A tryptophan, set in a loop rich in glutamate and aspartate, marked the binding site on this target, a PARP-type domain-containing protein from Rhizobiaceae. Beside the loop, strands carrying tyrosine and histidine offered an aromatic surface.

Target sequence: MSYDDFHSGRTIKATRKPHTCEQCGRKIEAEMPAYYAAGKYDGHFYTQHEHVECRAAGMAYAETTDLWGEEFTWFQHADHDMRADFGPWLLEHHPIVAERLNIEPD

Starting minibinder, 73 residues: QKRPASIIEFLFLLRALRRVLRAVQKNGASERYRRKAENLRKRAQSVELADSFQRKLDALEDILMRAIEAASQ

The two are predicted to dock like this:
Amino acid sequence: MSYDDFHSGRTIKATRKPHTCEQCGRKIEAEMPAYYAAGKYDGHFYTQHEHVECRAAGMAYAETTDLWGEEFTWFQHADHDMRADFGPWLLEHHPIVAERLNIEPD
Amino acid sequence: QKRPASIIEFLFLLRALRRVLRAVQKNGASERYRRKAENLRKRAQSVELADSFQRKLDALEDILMRAIEAASQ
Repeated sequence: MSYDDFHSGRTIKATRKPHTCEQCGRKIEAEMPAYYAAGKYDGHFYTQHEHVECRAAGMAYAETTDLWGEEFTWFQHADHDMRADFGPWLLEHHPIVAERLNIEPD
Repeated sequence: QKRPASIIEFLFLLRALRRVLRAVQKNGASERYRRKAENLRKRAQSVELADSFQRKLDALEDILMRAIEAASQ
């Protein structure tokens, strides 16, 4: 990890254009609130957006599991085993996010 | 046909490979770890990343496969 790497974010009241949510992969419509973050990794600047609900779910899951930093859970990128772990939890606590991820009850 | 991947997905893949490697080093090789390593490799090859990111994943994949082979003996 480079010395000058960083990651920092805030909630925006209304985006000017549509974005893709990093947590669920679905569209955040223009004029909607969103979590916005910018960072730098290995000399490459990046930005990312999340639905407010998806960001809240990610933070709550991290608090429940104590998985922070590099261990932070990005739901849409998770493999089958990780999805089996958080899927029931999302259905119970964050059903809107579960729906966006196509997670269904058994 | 490859799809573009975000830096976040790249970091996730890097972390996931490191986690399997640590598990193999601690616990030895198993069919589960071998299967997981192969699935991660296939996923890493299915996305389009900047060349430097792809090289980092390729190097880690190679280290992981060598560790699995060594632990299987």

Every structure here was predicted, and every change in binding came from a computational model's assessment of those structures, not from measurement.

The binder started with helix 1 lying across the site, its Ile7, Phe10 and Leu11 on the aromatic strands, Ile8 against target Trp74, and Phe12 against target His77, Ala78 and Met82. Helix 2 supplied basic side chains to target Asp79 and Asp81, while helix 3 met target Tyr41, Asp42 and His44. Each design was made from, and compared with, the best one so far, called the parent. All mutations were in the binder.

The first design changed Ala16 to Arg in helix 1 and was a better predicted binder. Alanine had made no lasting contact, whereas arginine reached far enough to form a salt bridge with target Asp79 and lie against target Met82. A positive charge beside this acidic stretch plausibly helped, although binder Arg15 lost some backbone hydrogen bonds to the target. This design became the parent.

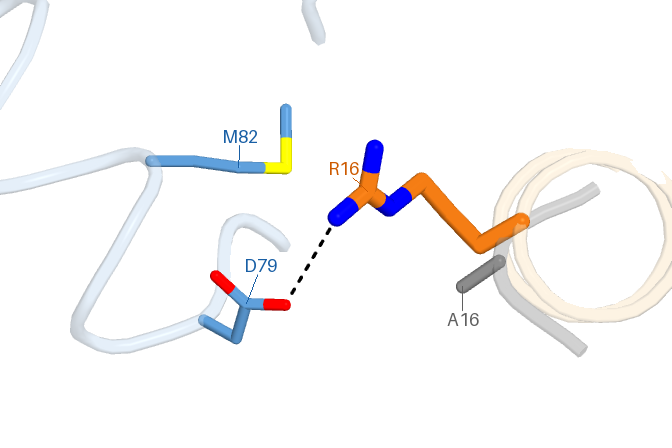
Ala16 to Arg, with the old side chain in gray, the new one in orange, and target Asp79 and Met82 in blue. These views use one predicted model apiece and draw its polar contacts as dashes; the description keeps to bonds found in a majority of the models.

Changing Leu11 to Met, also in helix 1, left predicted binding about the same. Both side chains rested on target Tyr41, suggesting that flexible methionine could cover the ring about as well as branched leucine. The parent kept Leu11.

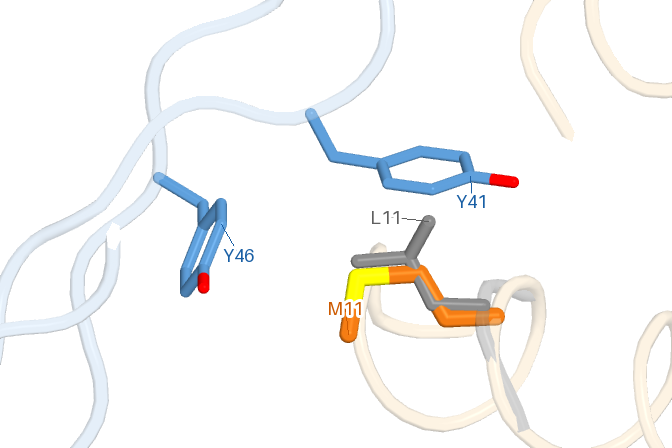
Leu11 to Met beside target Tyr41 and Tyr46.

Ile8 to Pro in helix 1, paired with Gln45 to Gly in helix 2, was predicted to weaken binding. Proline stayed against target Glu22 and Trp74 but lacked isoleucine's reach to target Tyr46 and Gln48. Position 45 had no steady contact in either form, though glycine can destabilize a helix. Either mutation could have been responsible, and the pair was dropped.

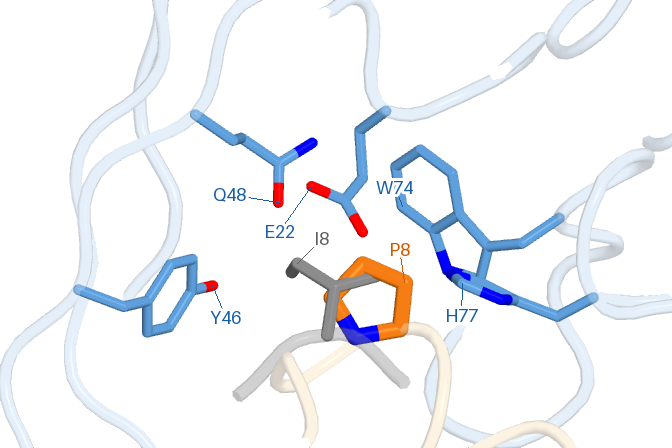
Ile8 to Pro near target Glu22, Tyr46, Gln48 and Trp74.

A design carrying Phe12 to Glu and Arg16 to Tyr was a poorer predicted binder and was set aside. It could not be placed reliably on the target, so its contacts were unknown. The mutations removed the ring lying on target Trp74 and His77 and the charge paired with target Asp79, while adding an acid near an acidic loop. Any of these might have hurt.

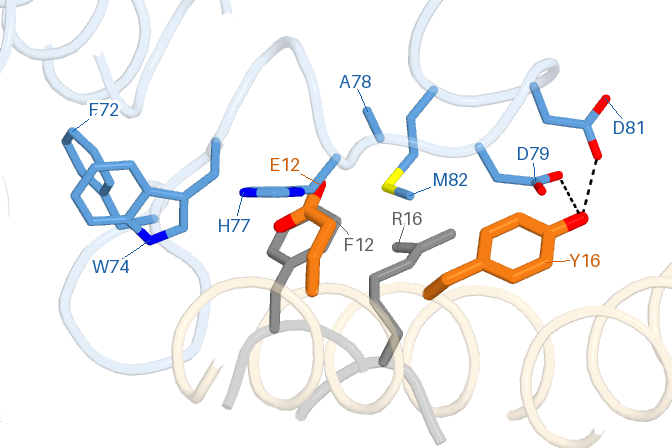
Phe12 to Glu and Arg16 to Tyr, with target residues including Trp74, His77, Asp79 and Met82.

With Leu14 to Arg in helix 1, expected affinity was essentially unchanged. Leucine had only grazed target Tyr41, and arginine made a hydrogen bond to it. Other contacts came and went, including the loss of binder Ile8's contact with target Tyr46, so gains and losses may have cancelled. The parent stood.

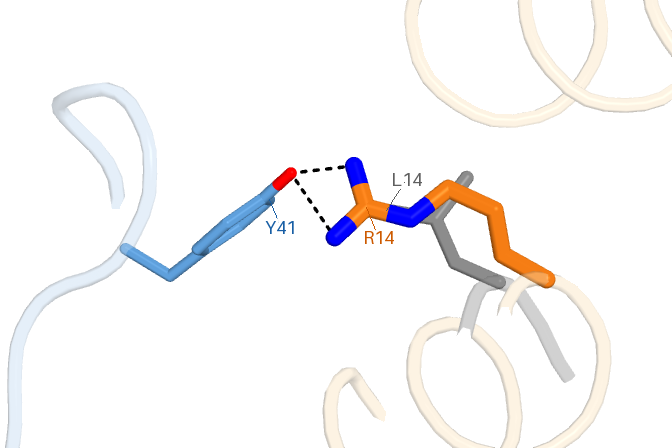
Leu14 to Arg beside target Tyr41.

The next design combined Ile8 to Pro, Phe12 to Ser and Leu14 to Arg, and was predicted to bind far more tightly. The binder shifted on the target. Pro8 retained contact with target Glu22 and Trp74, Ser12 gave up phenylalanine's broad coverage but hydrogen-bonded to the backbone of target His77, and Arg14 engaged target Tyr41 and Glu70. Binder Arg15 also gained a salt bridge to target Glu71.

Removing a bulky ring may have let the helix settle where its polar groups found better partners. Serine was never tested alone, however, so the credit belonged to the combination, even though its other mutations had brought no benefit earlier. All three were carried forward.

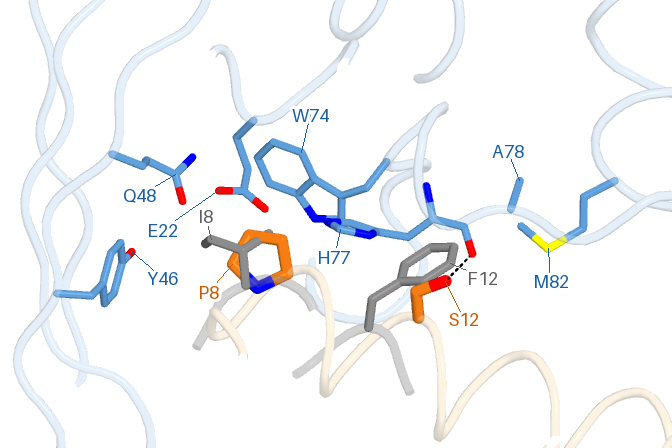
Ile8 to Pro and Phe12 to Ser, with target residues including Glu22, Trp74, His77 and Met82.

Leu17 to Ile in helix 1 and Lys56 to Gln in helix 3 together made little difference to predicted binding. Position 17 had no stable contact before or after. Glutamine gave up the salt bridge to target Asp42, and Ser12 lost its backbone hydrogen bond, which suggested that neither interaction was essential. Neither mutation was kept.

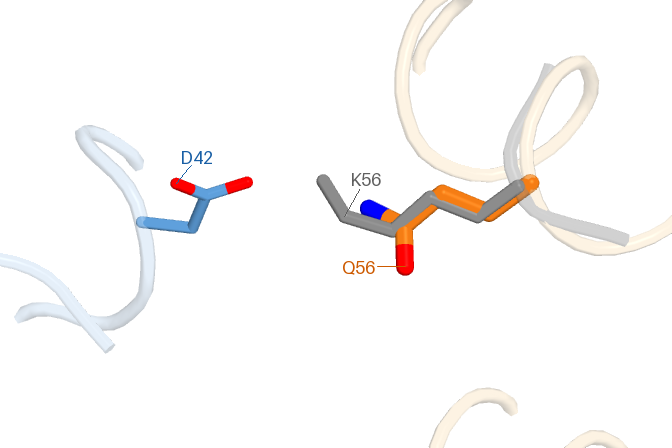
Lys56 to Gln beside target Asp42.

Ser12 to Ala, Lys36 to Leu and Phe53 to Leu, one in each helix, were expected to reduce affinity. Alanine had no hydroxyl to offer the backbone of target His77, and Leu36 could not pair with target Asp81. Leu53 still touched target Tyr41, Asp42 and His44. The lost polar interactions offered a plausible explanation, though the missing ring might also have mattered. The design was discarded.

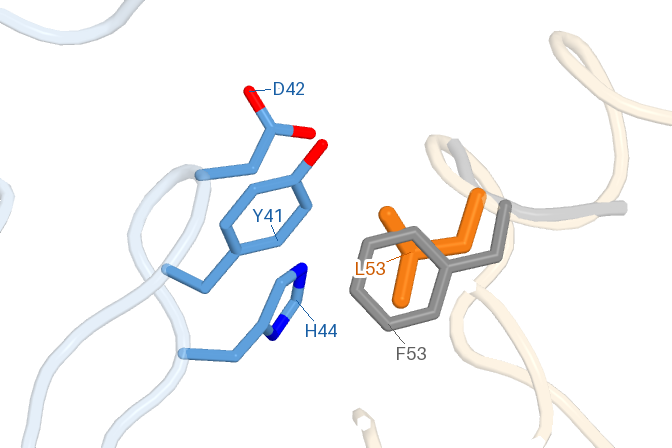
Phe53 to Leu near target Tyr41, Asp42 and His44.

Combining Leu11 to Met, Lys26 to Ala and Phe53 to Val gave a far poorer predicted binder, which was not kept. Valine reached only target His44, where phenylalanine had also covered target Tyr41 and Asp42. Met11 exchanged target Glu70 for Tyr46, and position 26 had no steady partner. Thinner coverage of the strands was a reasonable suspect, but the valine was not tested separately.

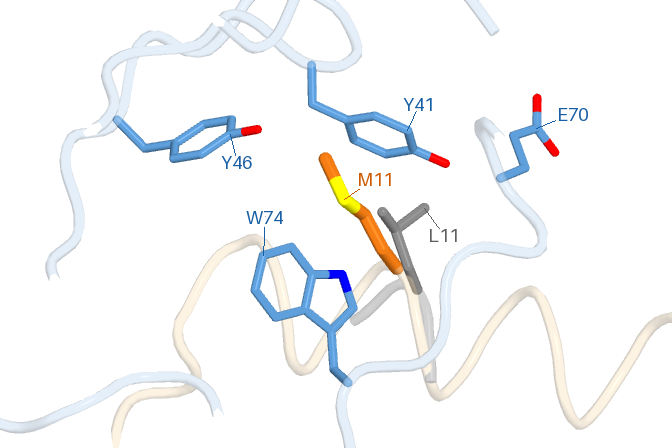
Leu11 to Met among target Tyr41, Tyr46, Glu70 and Trp74.

Two mutations in helix 3, Ser52 to Asp and Leu64 to Val, were predicted to strengthen binding. Aspartate preserved serine's hydrogen bond to target His44 and also pressed against that residue, while position 64 stayed off the interface. A closer fit to the histidine may have outweighed repulsion from nearby target Asp42, although an indirect effect of Val64 remained possible. Both entered the parent.

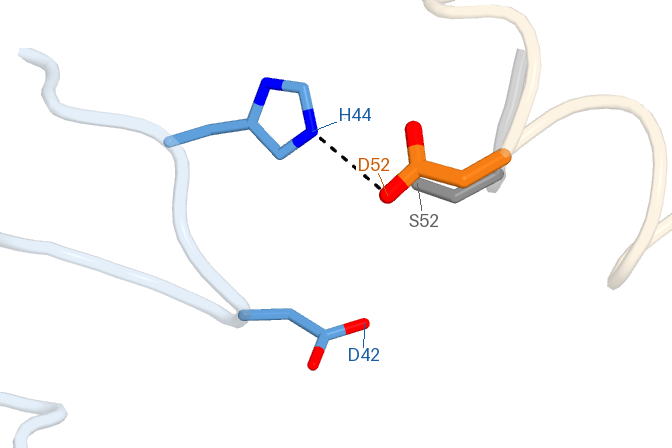
Ser52 to Asp beside target Asp42 and His44.

The design with Ala23 to Leu in helix 1 was predicted to bind much more weakly and was rejected. Neither residue made steady contact with the target, so the contacts did not explain the result. One possibility was that the larger side chain disturbed the fit between the binder's own helices.

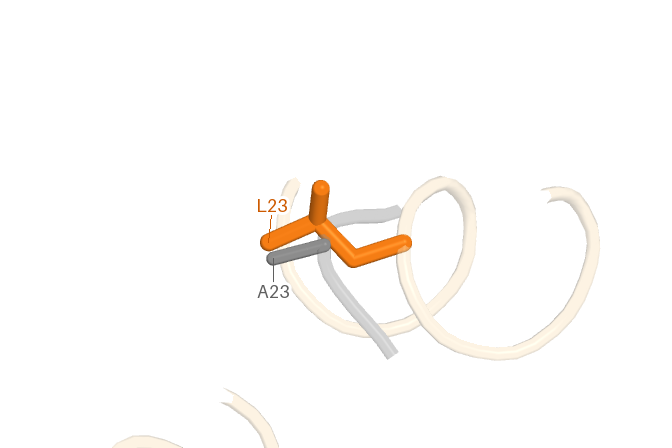
Ala23 to Leu, with no target residue near enough to be drawn.

Leu11 to Met, tried alone on this newer parent, produced no appreciable change in predicted binding. Methionine held on to target Tyr41 and traded target Glu70 for Tyr46, apparently an even exchange. This also made it a less likely cause of the earlier large loss alongside Ala26 and Val53. Leucine stayed.

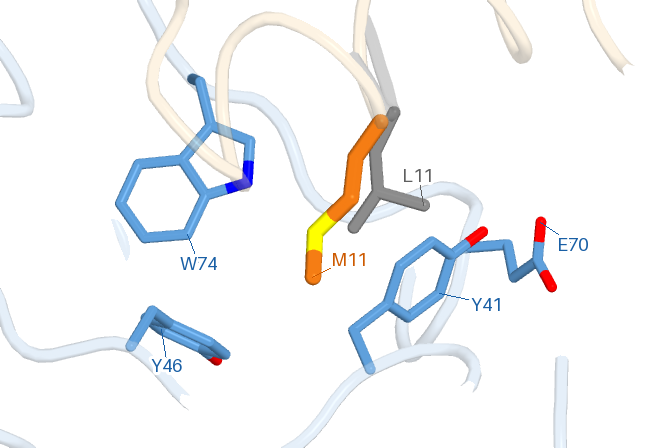
Leu11 to Met near target Tyr41, Tyr46, Glu70 and Trp74.

Arg14 to Tyr together with Arg16 to Ala was expected to enhance affinity. In the parent, Arg14 only brushed target Glu70, while Arg16 hydrogen-bonded to the backbone of target His77 and touched target Asp79 without its earlier salt bridge. Their replacements made little or no contact. Elsewhere, binder Ile7 gained contact with target His44, and binder Arg43 bonded to the His77 backbone, so the benefit may have been indirect. Both mutations were adopted, undoing the first design's arginine, whose value had perhaps depended on the earlier pose.

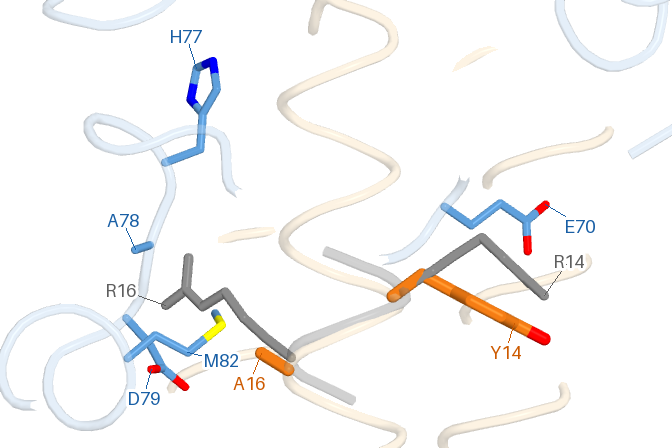
Arg16 to Ala and Arg14 to Tyr, with target Glu70, His77, Ala78, Asp79 and Met82.

Ser12 to Glu, Asp52 to Pro and Lys56 to Glu yielded a design predicted to bind far worse. No dependable pose emerged, leaving only chemical inference. Glu12 brought negative charge toward the acidic loop, Glu56 reversed the charge facing target Asp42, and proline could neither keep aspartate's hydrogen bond to target His44 nor sit easily within a helix. The parent was retained.

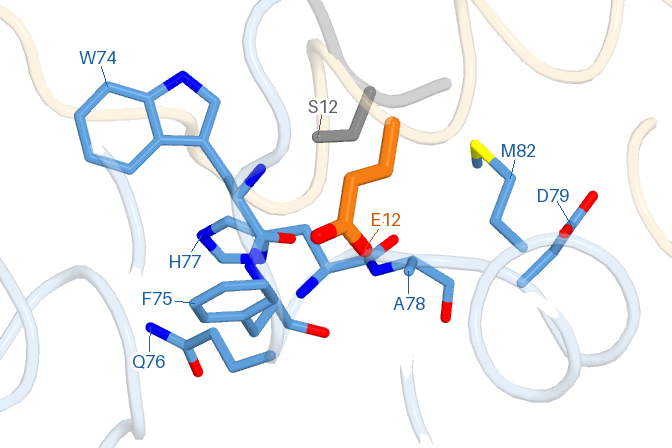
Ser12 to Glu, laid onto the parent's pose, with target residues including Trp74, His77, Ala78 and Asp79.

Changing Arg15 to Lys in helix 1 made a better predicted binder. Lysine preserved the hydrogen bonds to target Thr73 and the backbone of target Glu71, and still lay against target Glu71 and Met82, but the salt bridge to Glu71 disappeared. With nothing gained, the contacts did not account for the improvement; the slimmer side chain may simply have fitted the loop more easily. Lys15 was carried forward.

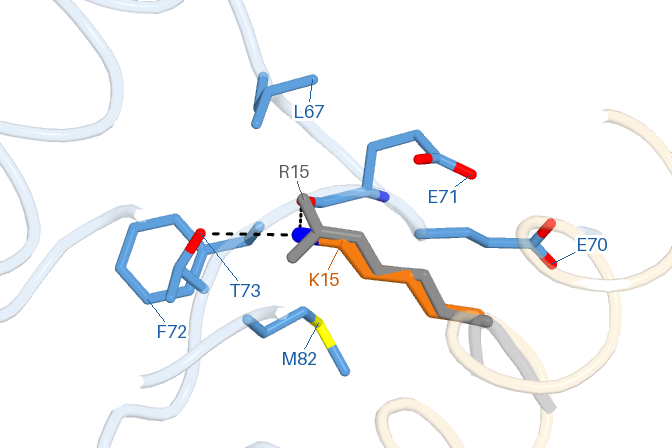
Arg15 to Lys, with target residues including Glu70, Glu71, Thr73 and Met82.

Pairing Ser12 to Glu with Phe53 to Tyr was predicted to weaken binding. Both new side chains found backbone hydrogen bonds, Glu12 to target Trp74 and Tyr53 to target Tyr41. Yet binder positions 10 and 53 no longer packed against Tyr41, and Lys15 lost hold of target Thr73 and Met82. The new bonds apparently could not repay those losses or the cost of an acid near the loop. The design was dropped.

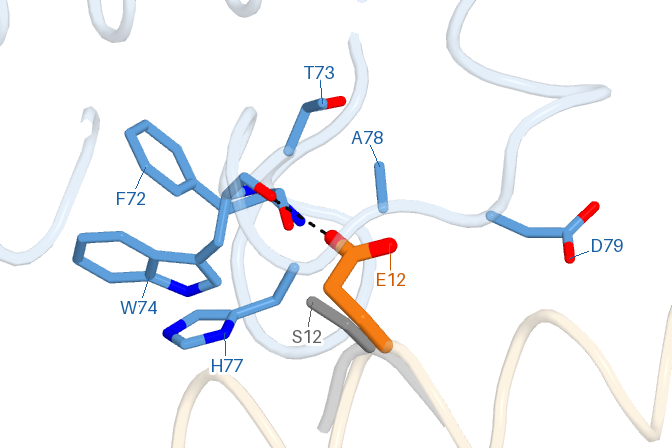
Ser12 to Glu, with target residues including Thr73, Trp74, His77 and Ala78.

Pro8 to Ala, Leu11 to Phe and Ser12 to Phe were together expected to reduce affinity sharply. Ala8 and Phe11 kept their predecessors' partners, and Phe12 spread across target His77, Ala78, Asp79 and Met82. Binder Ile7, however, parted from target His44. The added rings may have hindered the seating of helix 1, or proline may have been shaping its start. None was kept.

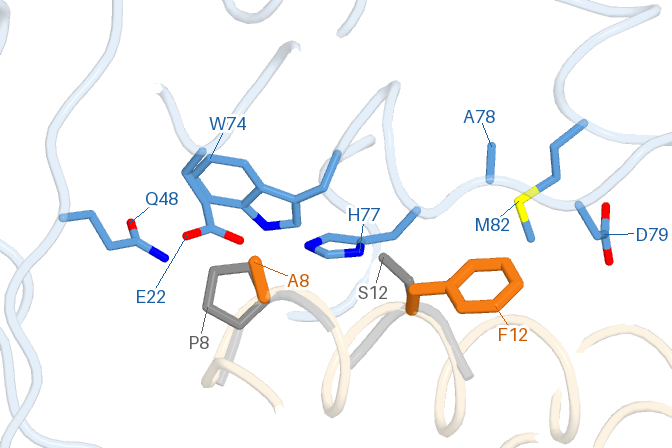
Ser12 to Phe and Pro8 to Ala, with target residues including Glu22, Trp74, His77 and Met82.

A design with Ile7 to Lys, Leu40 to Glu and Asp52 to Pro was predicted to bind far more weakly. Lys7 still touched target Tyr41 and Tyr46, but both it and Pro52 lost target His44, and binder Leu11 left Tyr41. Glu40, in helix 2, placed a negative charge near target Asp79. Loosened aromatic contacts and repulsion could both have contributed, and the parent stood.

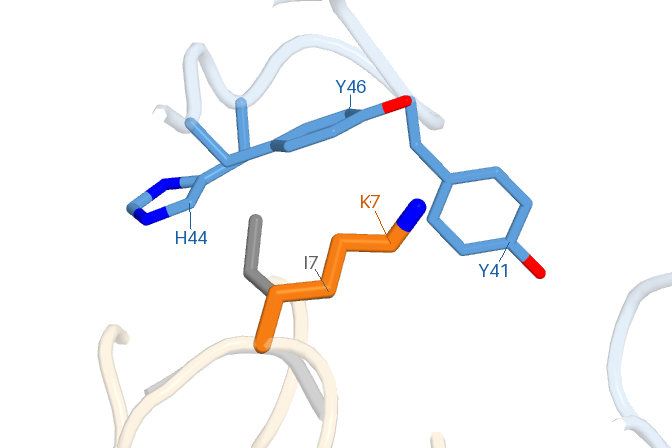
Ile7 to Lys beside target Tyr41, His44 and Tyr46.

The best design overall was the one that introduced Lys15, a far better predicted binder than the start, with a confidently modelled interface. Its net mutations were Ile8 to Pro, Phe12 to Ser, Leu14 to Tyr, Arg15 to Lys, Ser52 to Asp and Leu64 to Val.

Final sequence: QKRPASIPEFLSLYKALRRVLRAVQKNGASERYRRKAENLRKRAQSVELADDFQRKLDALEDIVMRAIEAASQ

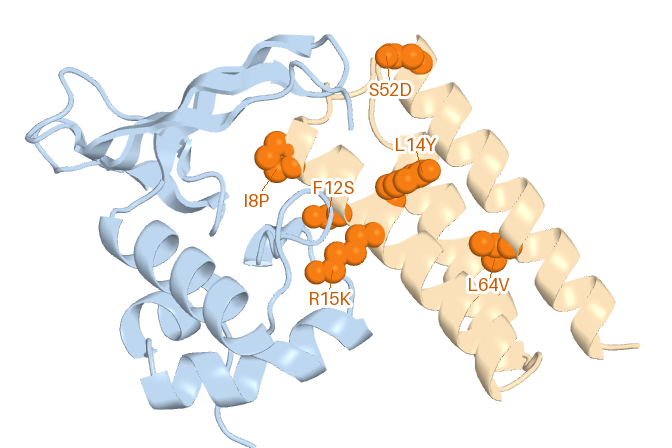
The whole final complex, with the target in pale blue, the binder in pale orange, and side chains that differ from the start as orange spheres.

The predictions favored nonpolar coverage of target Tyr41, His44 and Tyr46 by binder Ile7, Phe10, Leu11 and Phe53, with methionine tolerated at 11 and Asp52 hydrogen-bonding to the histidine. Against target Trp74 and His77 they favored compact residues, proline at 8 together with serine at 12. The acidic surface was met by basic side chains: Lys15, Arg18 and Arg22 at target Glu71, Arg19 at target Asp85, and Arg32 and Lys36 around target Asp79 and Asp81. Positive charge appeared dispensable at binder positions 14, 16 and 56.

The clearest mutation to avoid was Ala23 to Leu, which alone caused a large predicted loss. Glutamate at 12 or 40, renewed bulk at 11 and 12, lysine at 7, proline at 52 and replacements for Phe53 all appeared in poorer predicted binders, but always alongside other mutations, so those warnings were less certain.